User: The target is an AMP-binding enzyme from Pseudomonas, possibly a single domain of it, and the binder is a 76-residue helical minibinder.

Target: GRADQQVKLRGFRIELGEIEARLGECPGVRDAAVIVREDAPGDKRLVAYFTGQVPIIGELHERLQGVLPDYMLPSAYVRLDALPLTANGKLDRRALPQPGSEALVSRAFEAPQGEI

Starting binder: SEEMRAKIEDIHERFAEAAKLFEKARKEGDLEKMEEAIEMMEDAINEMKEIGAKPYYYMNEVEVLKFARQLLEEAQ

Structure prediction before any mutation:
């Protein structure tokens, strides 16, 4: 894994790339990224973002439980159509949504009313 | 099992429908329908618990419900 993807969380040193690699081995997963989010003050947690056809997201967690210690397990899994990238082709972490928000908040380019 | 898997998928679909209804109600400013959609989300999560699904099979739905409650609070 890359040293620049190593984080410290609750006293553990966590290699985010290891989590990402294990997610990439799961059936249906195309791309994966894992970050630490602090959506509430003091509440830092691991969030996994992935692309691909995964019928039941909970099965990703179940597979990770088999190969990773508990402290490396993501607390949320977010499916995206594509991982957001910067102009340099790097992951754009600022564009990653808060877990849950993707299901409830339309983009600025949404279709006219009546198309739901 | 395949039977449990099918039940989970069905509940996920009903939750997703509730989320779409919530978004529509929010765009319309219809607080009552936003509350109804939240109740549908809660019912789906409770159904997951009733069939004995492990919590990680509905952890995403818990996140969506939390955000929906926040949006409703902000709309009031």
């Amino acid at each position: 894994g890359r040293a620049d993807q190593q984080v410290k969380l609750r006293g553990f040193r966590i290699e985010l790339g290891e989590i990402e690699a294990r997610l990439g081995e799961c059936p249906g997963v195309r791309d994966a990224a894992v970050i630490v989010r602090e959506d509430a003050p003091g509440d830092k947690r691991l969030v996994a973002y992935f692309t691909g056809q995964v019928p039941i997201i909970g099965e990703l967690h179940e597979r990770l439980q088999g190969v990773l210690p508990d402290y490396m397990l993501p607390s949320a899994y977010v499916r995206l159509d594509a991982l957001p990238l910067t102009a340099n082709g790097k992951l754009d972490r600022r564009a990653l949504p808060q877990p849950g928000s993707e299901a409830l908040v339309s983009r600025a380019f949404e279709a006219p009313q009546g198309e739901i | 099992s395949e039977e449990m898997r099918a039940k989970i998928e069905d509940i996920h679909e009903r939750f997703a429908e509730a989320a779409k209804l919530f978004e529509k109600a929010r765009k319309e400013g219809d607080l009552e329908k936003m509350e109804e959609a939240i109740e549908m989300m809660e019912d789906a999560i409770n159904e997951m618990k009733e069939i004995g699904a492990k919590p990680y099979y509905y952890m995403n739905e818990v996140e969506v419900l939390k955000f929906a409650r926040q949006l409703l609070e902000e709309a009031q």

Where is the site?

Advisor: It spans the target's helical stretch from Ile57 to Gln65, strand residues Arg45, Ala76 and Tyr77, and the segment from Gln98 to Ser106. The binder meets it with helices 1 and 3. All structures and binding changes here are computed, not measured. Each trial is compared with the template, the best design so far.

User: Do E9L and E39K together reduce affinity?

Advisor: No, predicted affinity increases, and both edits enter the template. On helix 1, Leu9 lies against the target's Ile56, as Glu9 did, and a hydrocarbon side chain plausibly suits that neighbour better. Position 39, on helix 2, has no lasting target contact either way. Neither edit can be credited alone.

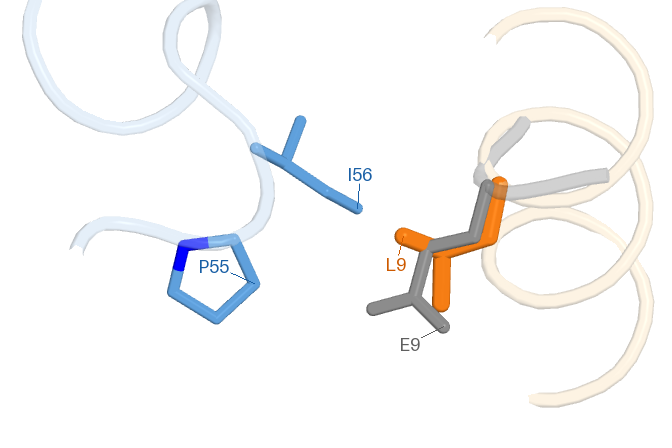
E9L beside the target's Pro55 and Ile56, with the old side chain gray, the new one orange and target residues blue. Each close-up shows one of several predicted models, with close polar atoms joined by dashes; some don't hold up in repeat predictions, and the text doesn't count them.

User: With A19L and E74A, does the binder become less sticky?

Advisor: Yes, it is predicted to be less sticky. Leu19 presses against the target's Ala103 and Leu104, which Ala19 only grazed, while position 74 stays off the interface. However, the binder's Val64 loses the target's Leu104, and its Phe67 loses Gln98. The added bulk may displace helix 3.

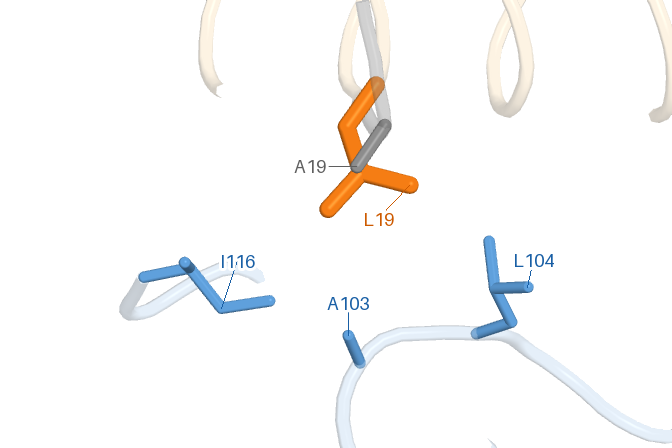
A19L with the target's Ala103, Leu104 and Ile116.

User: Categorise Y56E with A68F: affinity-enhancing, reducing or neutral.

Advisor: Strongly affinity-reducing, by prediction. The binder's Tyr56 lay along the target's Gly58, His61, Glu62 and Gln65, and Ala68 just reached the target's Leu104. The variant has no reliable modelled placement, so its contacts are unknown. A carboxylate near Glu62 or a bulky ring near Leu104 could be responsible.

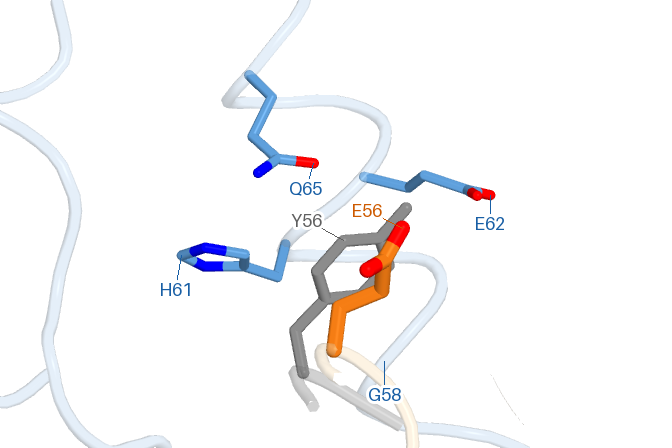
Y56E with the target's Gly58, His61, Glu62 and Gln65.

User: Do K27E and Y57K weaken binding?

Advisor: Yes, predicted affinity falls sharply. The binder's Tyr57 covered the target's Ile56, Gly58 and Glu59 and hydrogen-bonded to Glu62. Lys57 offers only a salt bridge to Glu62, which apparently cannot replace the ring's broad contact. Position 27 stays marginal, brushing the target's Ser106 instead of Glu110.

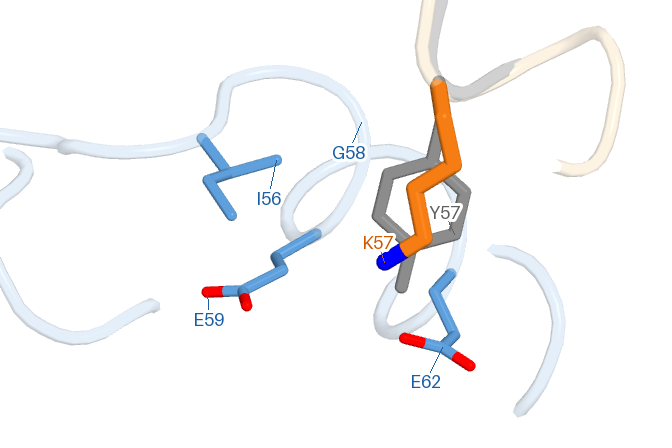
Y57K with the target's Ile56, Gly58, Glu59 and Glu62.

User: Is the variant with R5I and F67L less sticky?

Advisor: Yes, less sticky in the prediction. Ile5 still meets the target's Ile56 but gives up arginine's salt bridge to Glu59. On helix 3, Leu67 keeps the target's Gly100, Ser101 and Leu104 but no longer reaches Gln98. Either loss could matter.

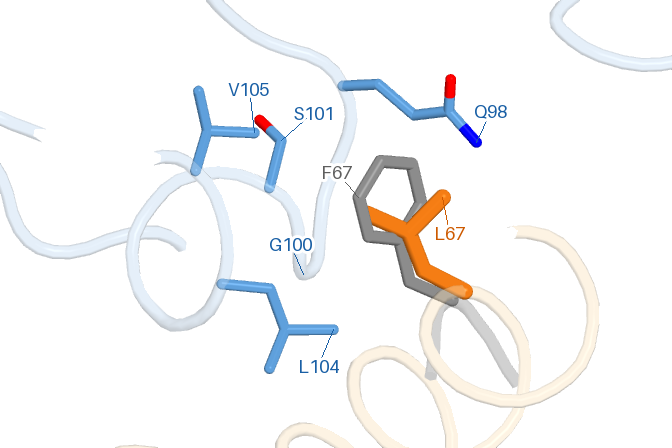
F67L with the target's Gln98, Gly100, Ser101 and Leu104.

User: Which category fits I8V with E63V?

Advisor: Affinity-reducing, with a large predicted loss. Val8 retains contact with the target's Ile56, and Val63 with its Pro99, but the salt bridge from Glu63 to the target's Arg45 disappears. The binder's Asn60 also loses the target's Ile57. The missing charge pair is the likeliest cause, though it is not isolated.

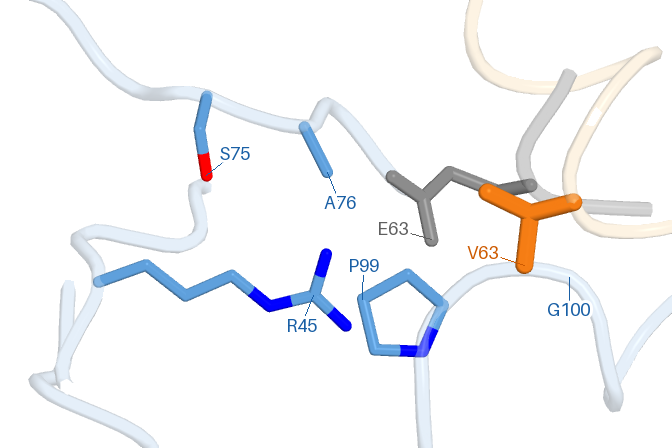
E63V with the target's Arg45, Ala76 and Pro99.

User: Do F22A and N60E reduce affinity?

Advisor: No, predicted affinity is about steady, so the template stays. Ala22 keeps little of phenylalanine's contact with the target's Leu104. Glu60 remains against the target's Ile57, trading a hydrogen bond to the Tyr77 backbone for a salt bridge to Arg79. The binder's Lys66 also comes near the target's like-charged Arg45. Gains and losses may cancel.

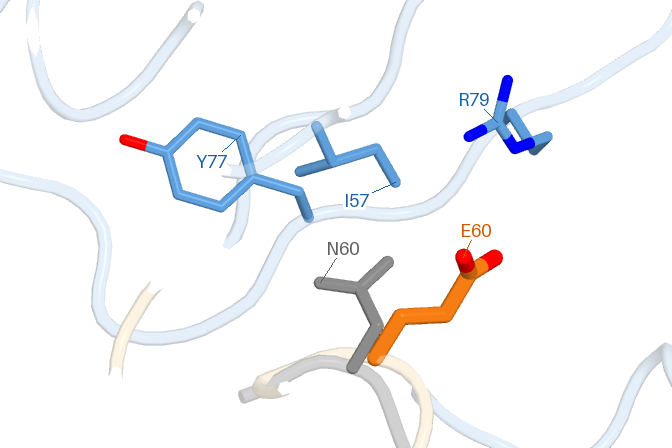
N60E with the target's Ile57, Tyr77 and Arg79.

User: Does V64E make the binder less sticky?

Advisor: Yes, it is predicted to be far less sticky. Val64 sat against the target's Gly100, Ala103 and Leu104. Glu64 gains a salt bridge to Arg107 but loses Leu104, and the binder's Phe67 loses the target's Gln98. A long, charged side chain seems ill suited to this snug, largely nonpolar spot.

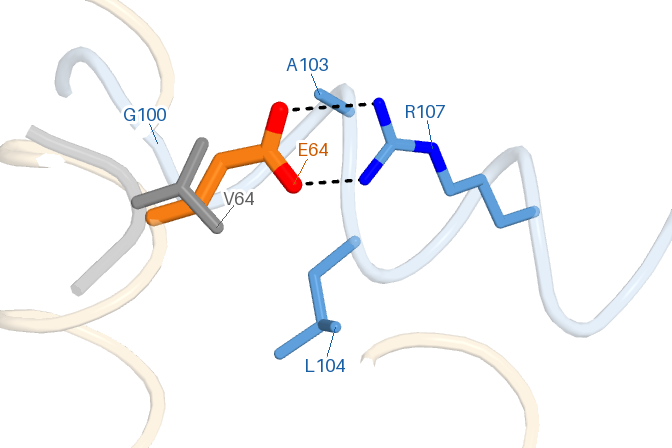
V64E with the target's Gly100, Ala103, Leu104 and Arg107.

User: How would you categorise R5H with M59S?

Advisor: As affinity-reducing in the prediction. His5 keeps the target's Ile56, but its link to Glu59 is now a hydrogen bond rather than a salt bridge. Ser59 appears too short to reach the target's Ser75 and Tyr77 as methionine did. The binder's Tyr56 also loses the target's Gln65, although its Tyr57 settles against Glu62.

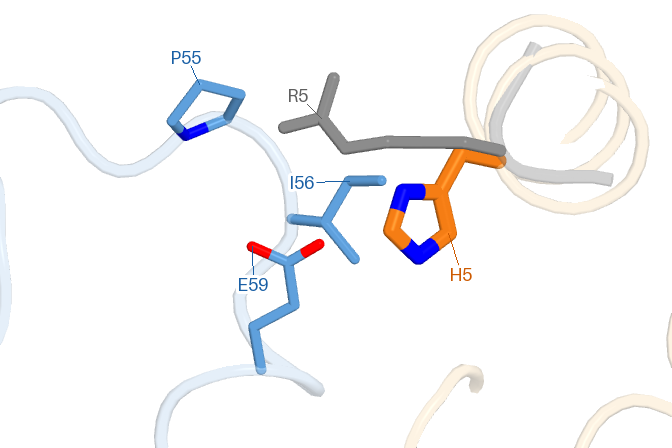
R5H with the target's Pro55, Ile56 and Glu59.

User: Do F67M and L71A lower affinity?

Advisor: No, computed affinity is about the same, and the template is unchanged. Met67 touches the target's Gln98 and Gly100 but not Ser101 or Leu104, and Ala71 also loses Leu104. These contacts seem dispensable here. Unlike Leu67, methionine still reaches Gln98, which may help.

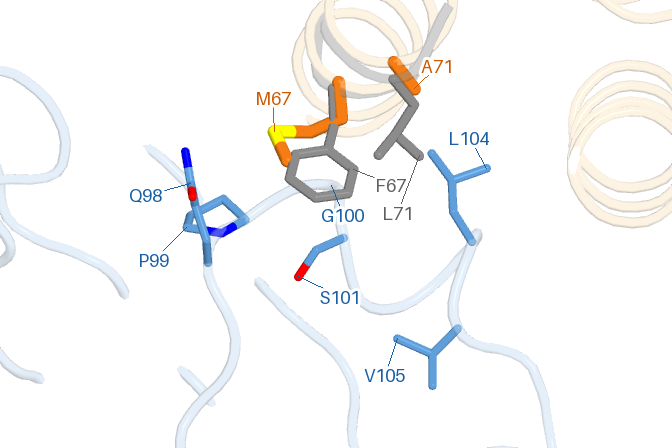
F67M and L71A with the target's Gln98, Gly100, Ser101 and Leu104.

User: With Y56A and M59W, does stickiness drop?

Advisor: Yes, predicted stickiness drops steeply. Ala56 keeps only His61 from tyrosine's footprint on the target helix. Trp59 meets the target's His61 and Ser75 but loses Tyr77. New contacts from the binder's Lys54 and Tyr57 to the target's Glu62 do not compensate. Both replacements of Tyr56 fare badly, suggesting that its ring matters, though each comes with another edit.

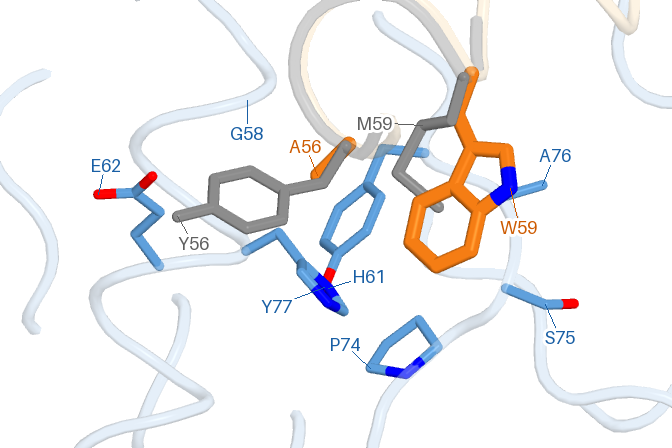
M59W and Y56A with the target's Gly58, His61, Glu62, Ser75 and Tyr77.

User: Is R26M enhancing, reducing or neutral?

Advisor: It is predicted to be affinity-neutral and is not kept. Arg26 skims the target's Val105, and Met26 skims its Leu104. At this edge of the interface, the choice seems to matter little.

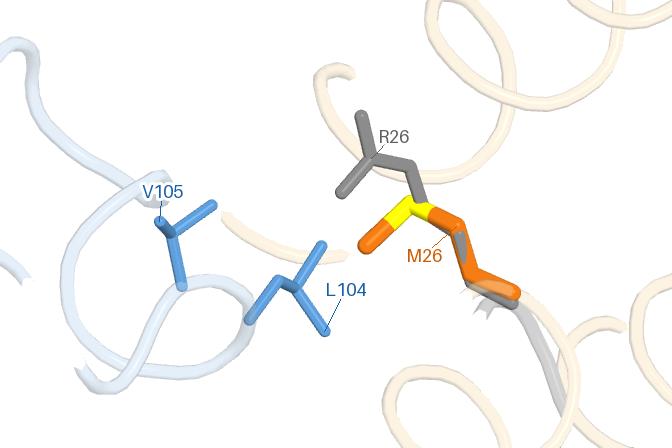
R26M with the target's Leu104 and Val105.

User: Does V64L reduce affinity?

Advisor: Yes, predicted affinity decreases greatly. Leu64 touches the target's Ala103 and Leu104 but loses Gly100, and the binder's Met59 loses the target's Ser75. Since leucine is as nonpolar as valine, shape is the probable problem: like glutamate, it may be too long for helix 3 to seat properly.

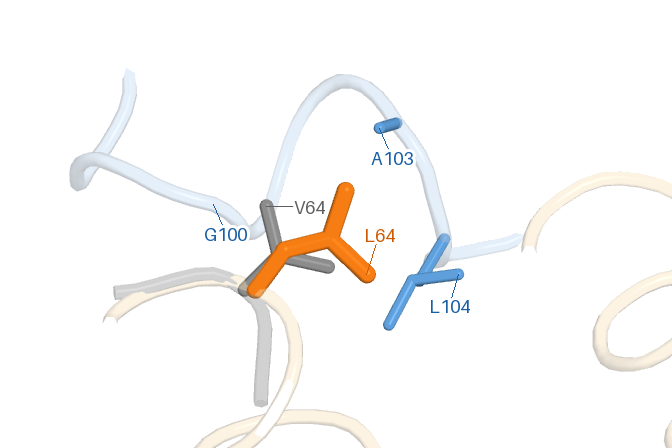
V64L with the target's Gly100, Ala103 and Leu104.

User: Is the A44L variant less sticky?

Advisor: No, it is predicted to be stickier, and A44L joins the template. Neither side chain at this helix 2 position has a lasting target contact, so the interface does not explain the gain. Leucine might improve the binder's internal packing.

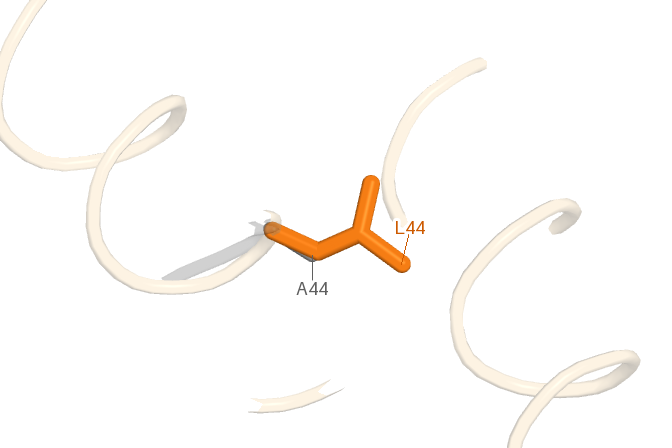
A44L, with no target residue close enough to draw.

User: Categorise E23Q with F67N.

Advisor: The pair is predicted to be affinity-reducing. Gln23 keeps the target's Leu104 but loses glutamate's contact and hydrogen bonds with Ser106. Asn67 hydrogen-bonds to the backbone of the target's Pro99 and Gly100 while giving up Gln98, Ser101 and Leu104. The binder's Met59 also loses the target's Ser75. The new polar bonds apparently fall short of covering these losses.

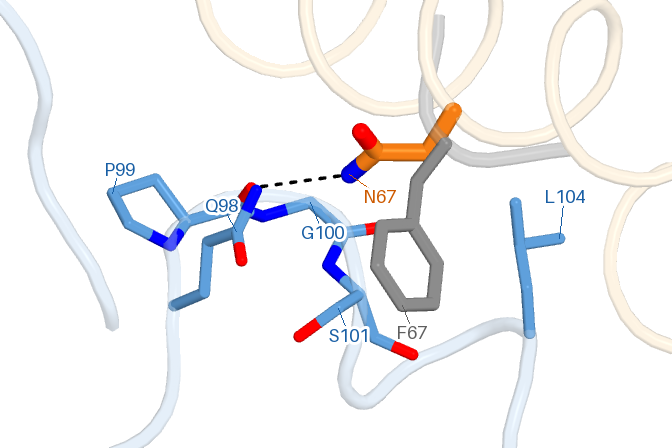
F67N with the target's Gln98, Pro99, Gly100, Ser101 and Leu104.

User: Do N60P and V64T reduce affinity?

Advisor: No, predicted affinity increases, and both edits are kept. Pro60 stays against the target's Ile57 without asparagine's hydrogen bond to the Tyr77 backbone. Thr64 retains the target's Leu104 but not Gly100 or Ala103. These contacts do not explain the gain. Threonine preserves valine's compact, branched shape, and proline may stiffen this part of helix 3, but their effects are not separated.

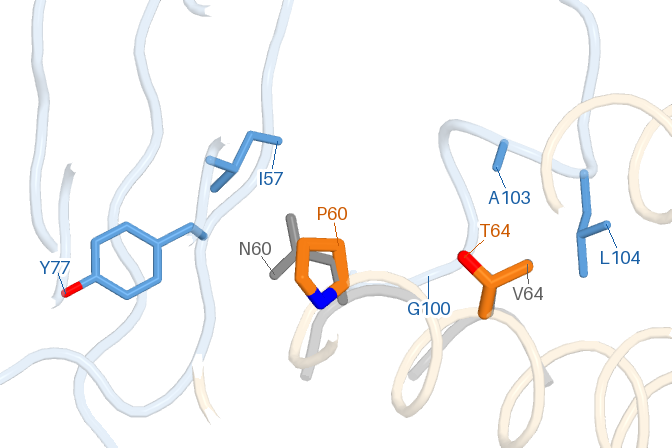
V64T and N60P with the target's Ile57, Tyr77, Gly100, Ala103 and Leu104.

User: Which design is best overall?

Advisor: The one carrying E9L, E39K, A44L, N60P and V64T. Its interface is confidently modelled, and it is predicted to bind far better than the start.

Final binder: SEEMRAKILDIHERFAEAAKLFEKARKEGDLEKMEEAIKMMEDLINEMKEIGAKPYYYMPEVETLKFARQLLEEAQ

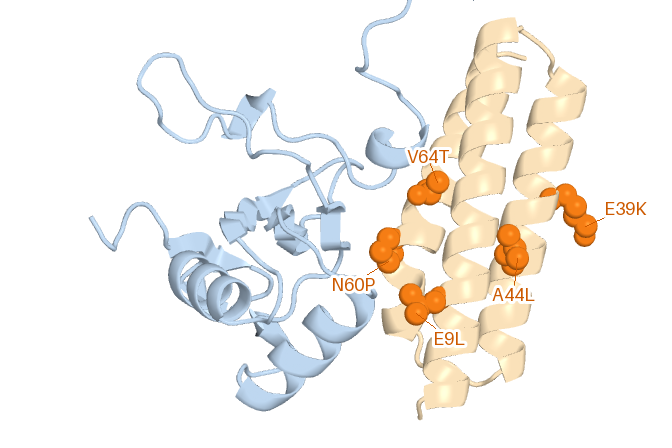
The final complex, with the target pale blue, the binder pale orange and side chains that differ from the start as orange spheres.

User: What does this target want from a binder?

Advisor: The predictions favor aromatic rings at binder positions 56 and 57, along the target helix around Gly58 and Glu62. They also favor salt bridges from the binder's Glu63 to the target's Arg45 and from its Arg5 to Glu59, with nonpolar side chains at binder positions 8 and 9 against the target's Ile56. The binder's Met59 suits the target's Ser75 and Tyr77, and its Glu23 suits Ser106. Position 67 accepts phenylalanine or methionine reaching the target's Gln98. These preferences come from paired edits, so each is tentative.

The clearest preference is for a small, branched side chain at binder position 64, beside the target's Leu104: valine, or threonine alongside Pro60. Leucine at 44 is also favored, away from the interface. The predictions argue against longer side chains at 64, probably against bulk at 19, and against trading close-fitting contacts for a new salt bridge.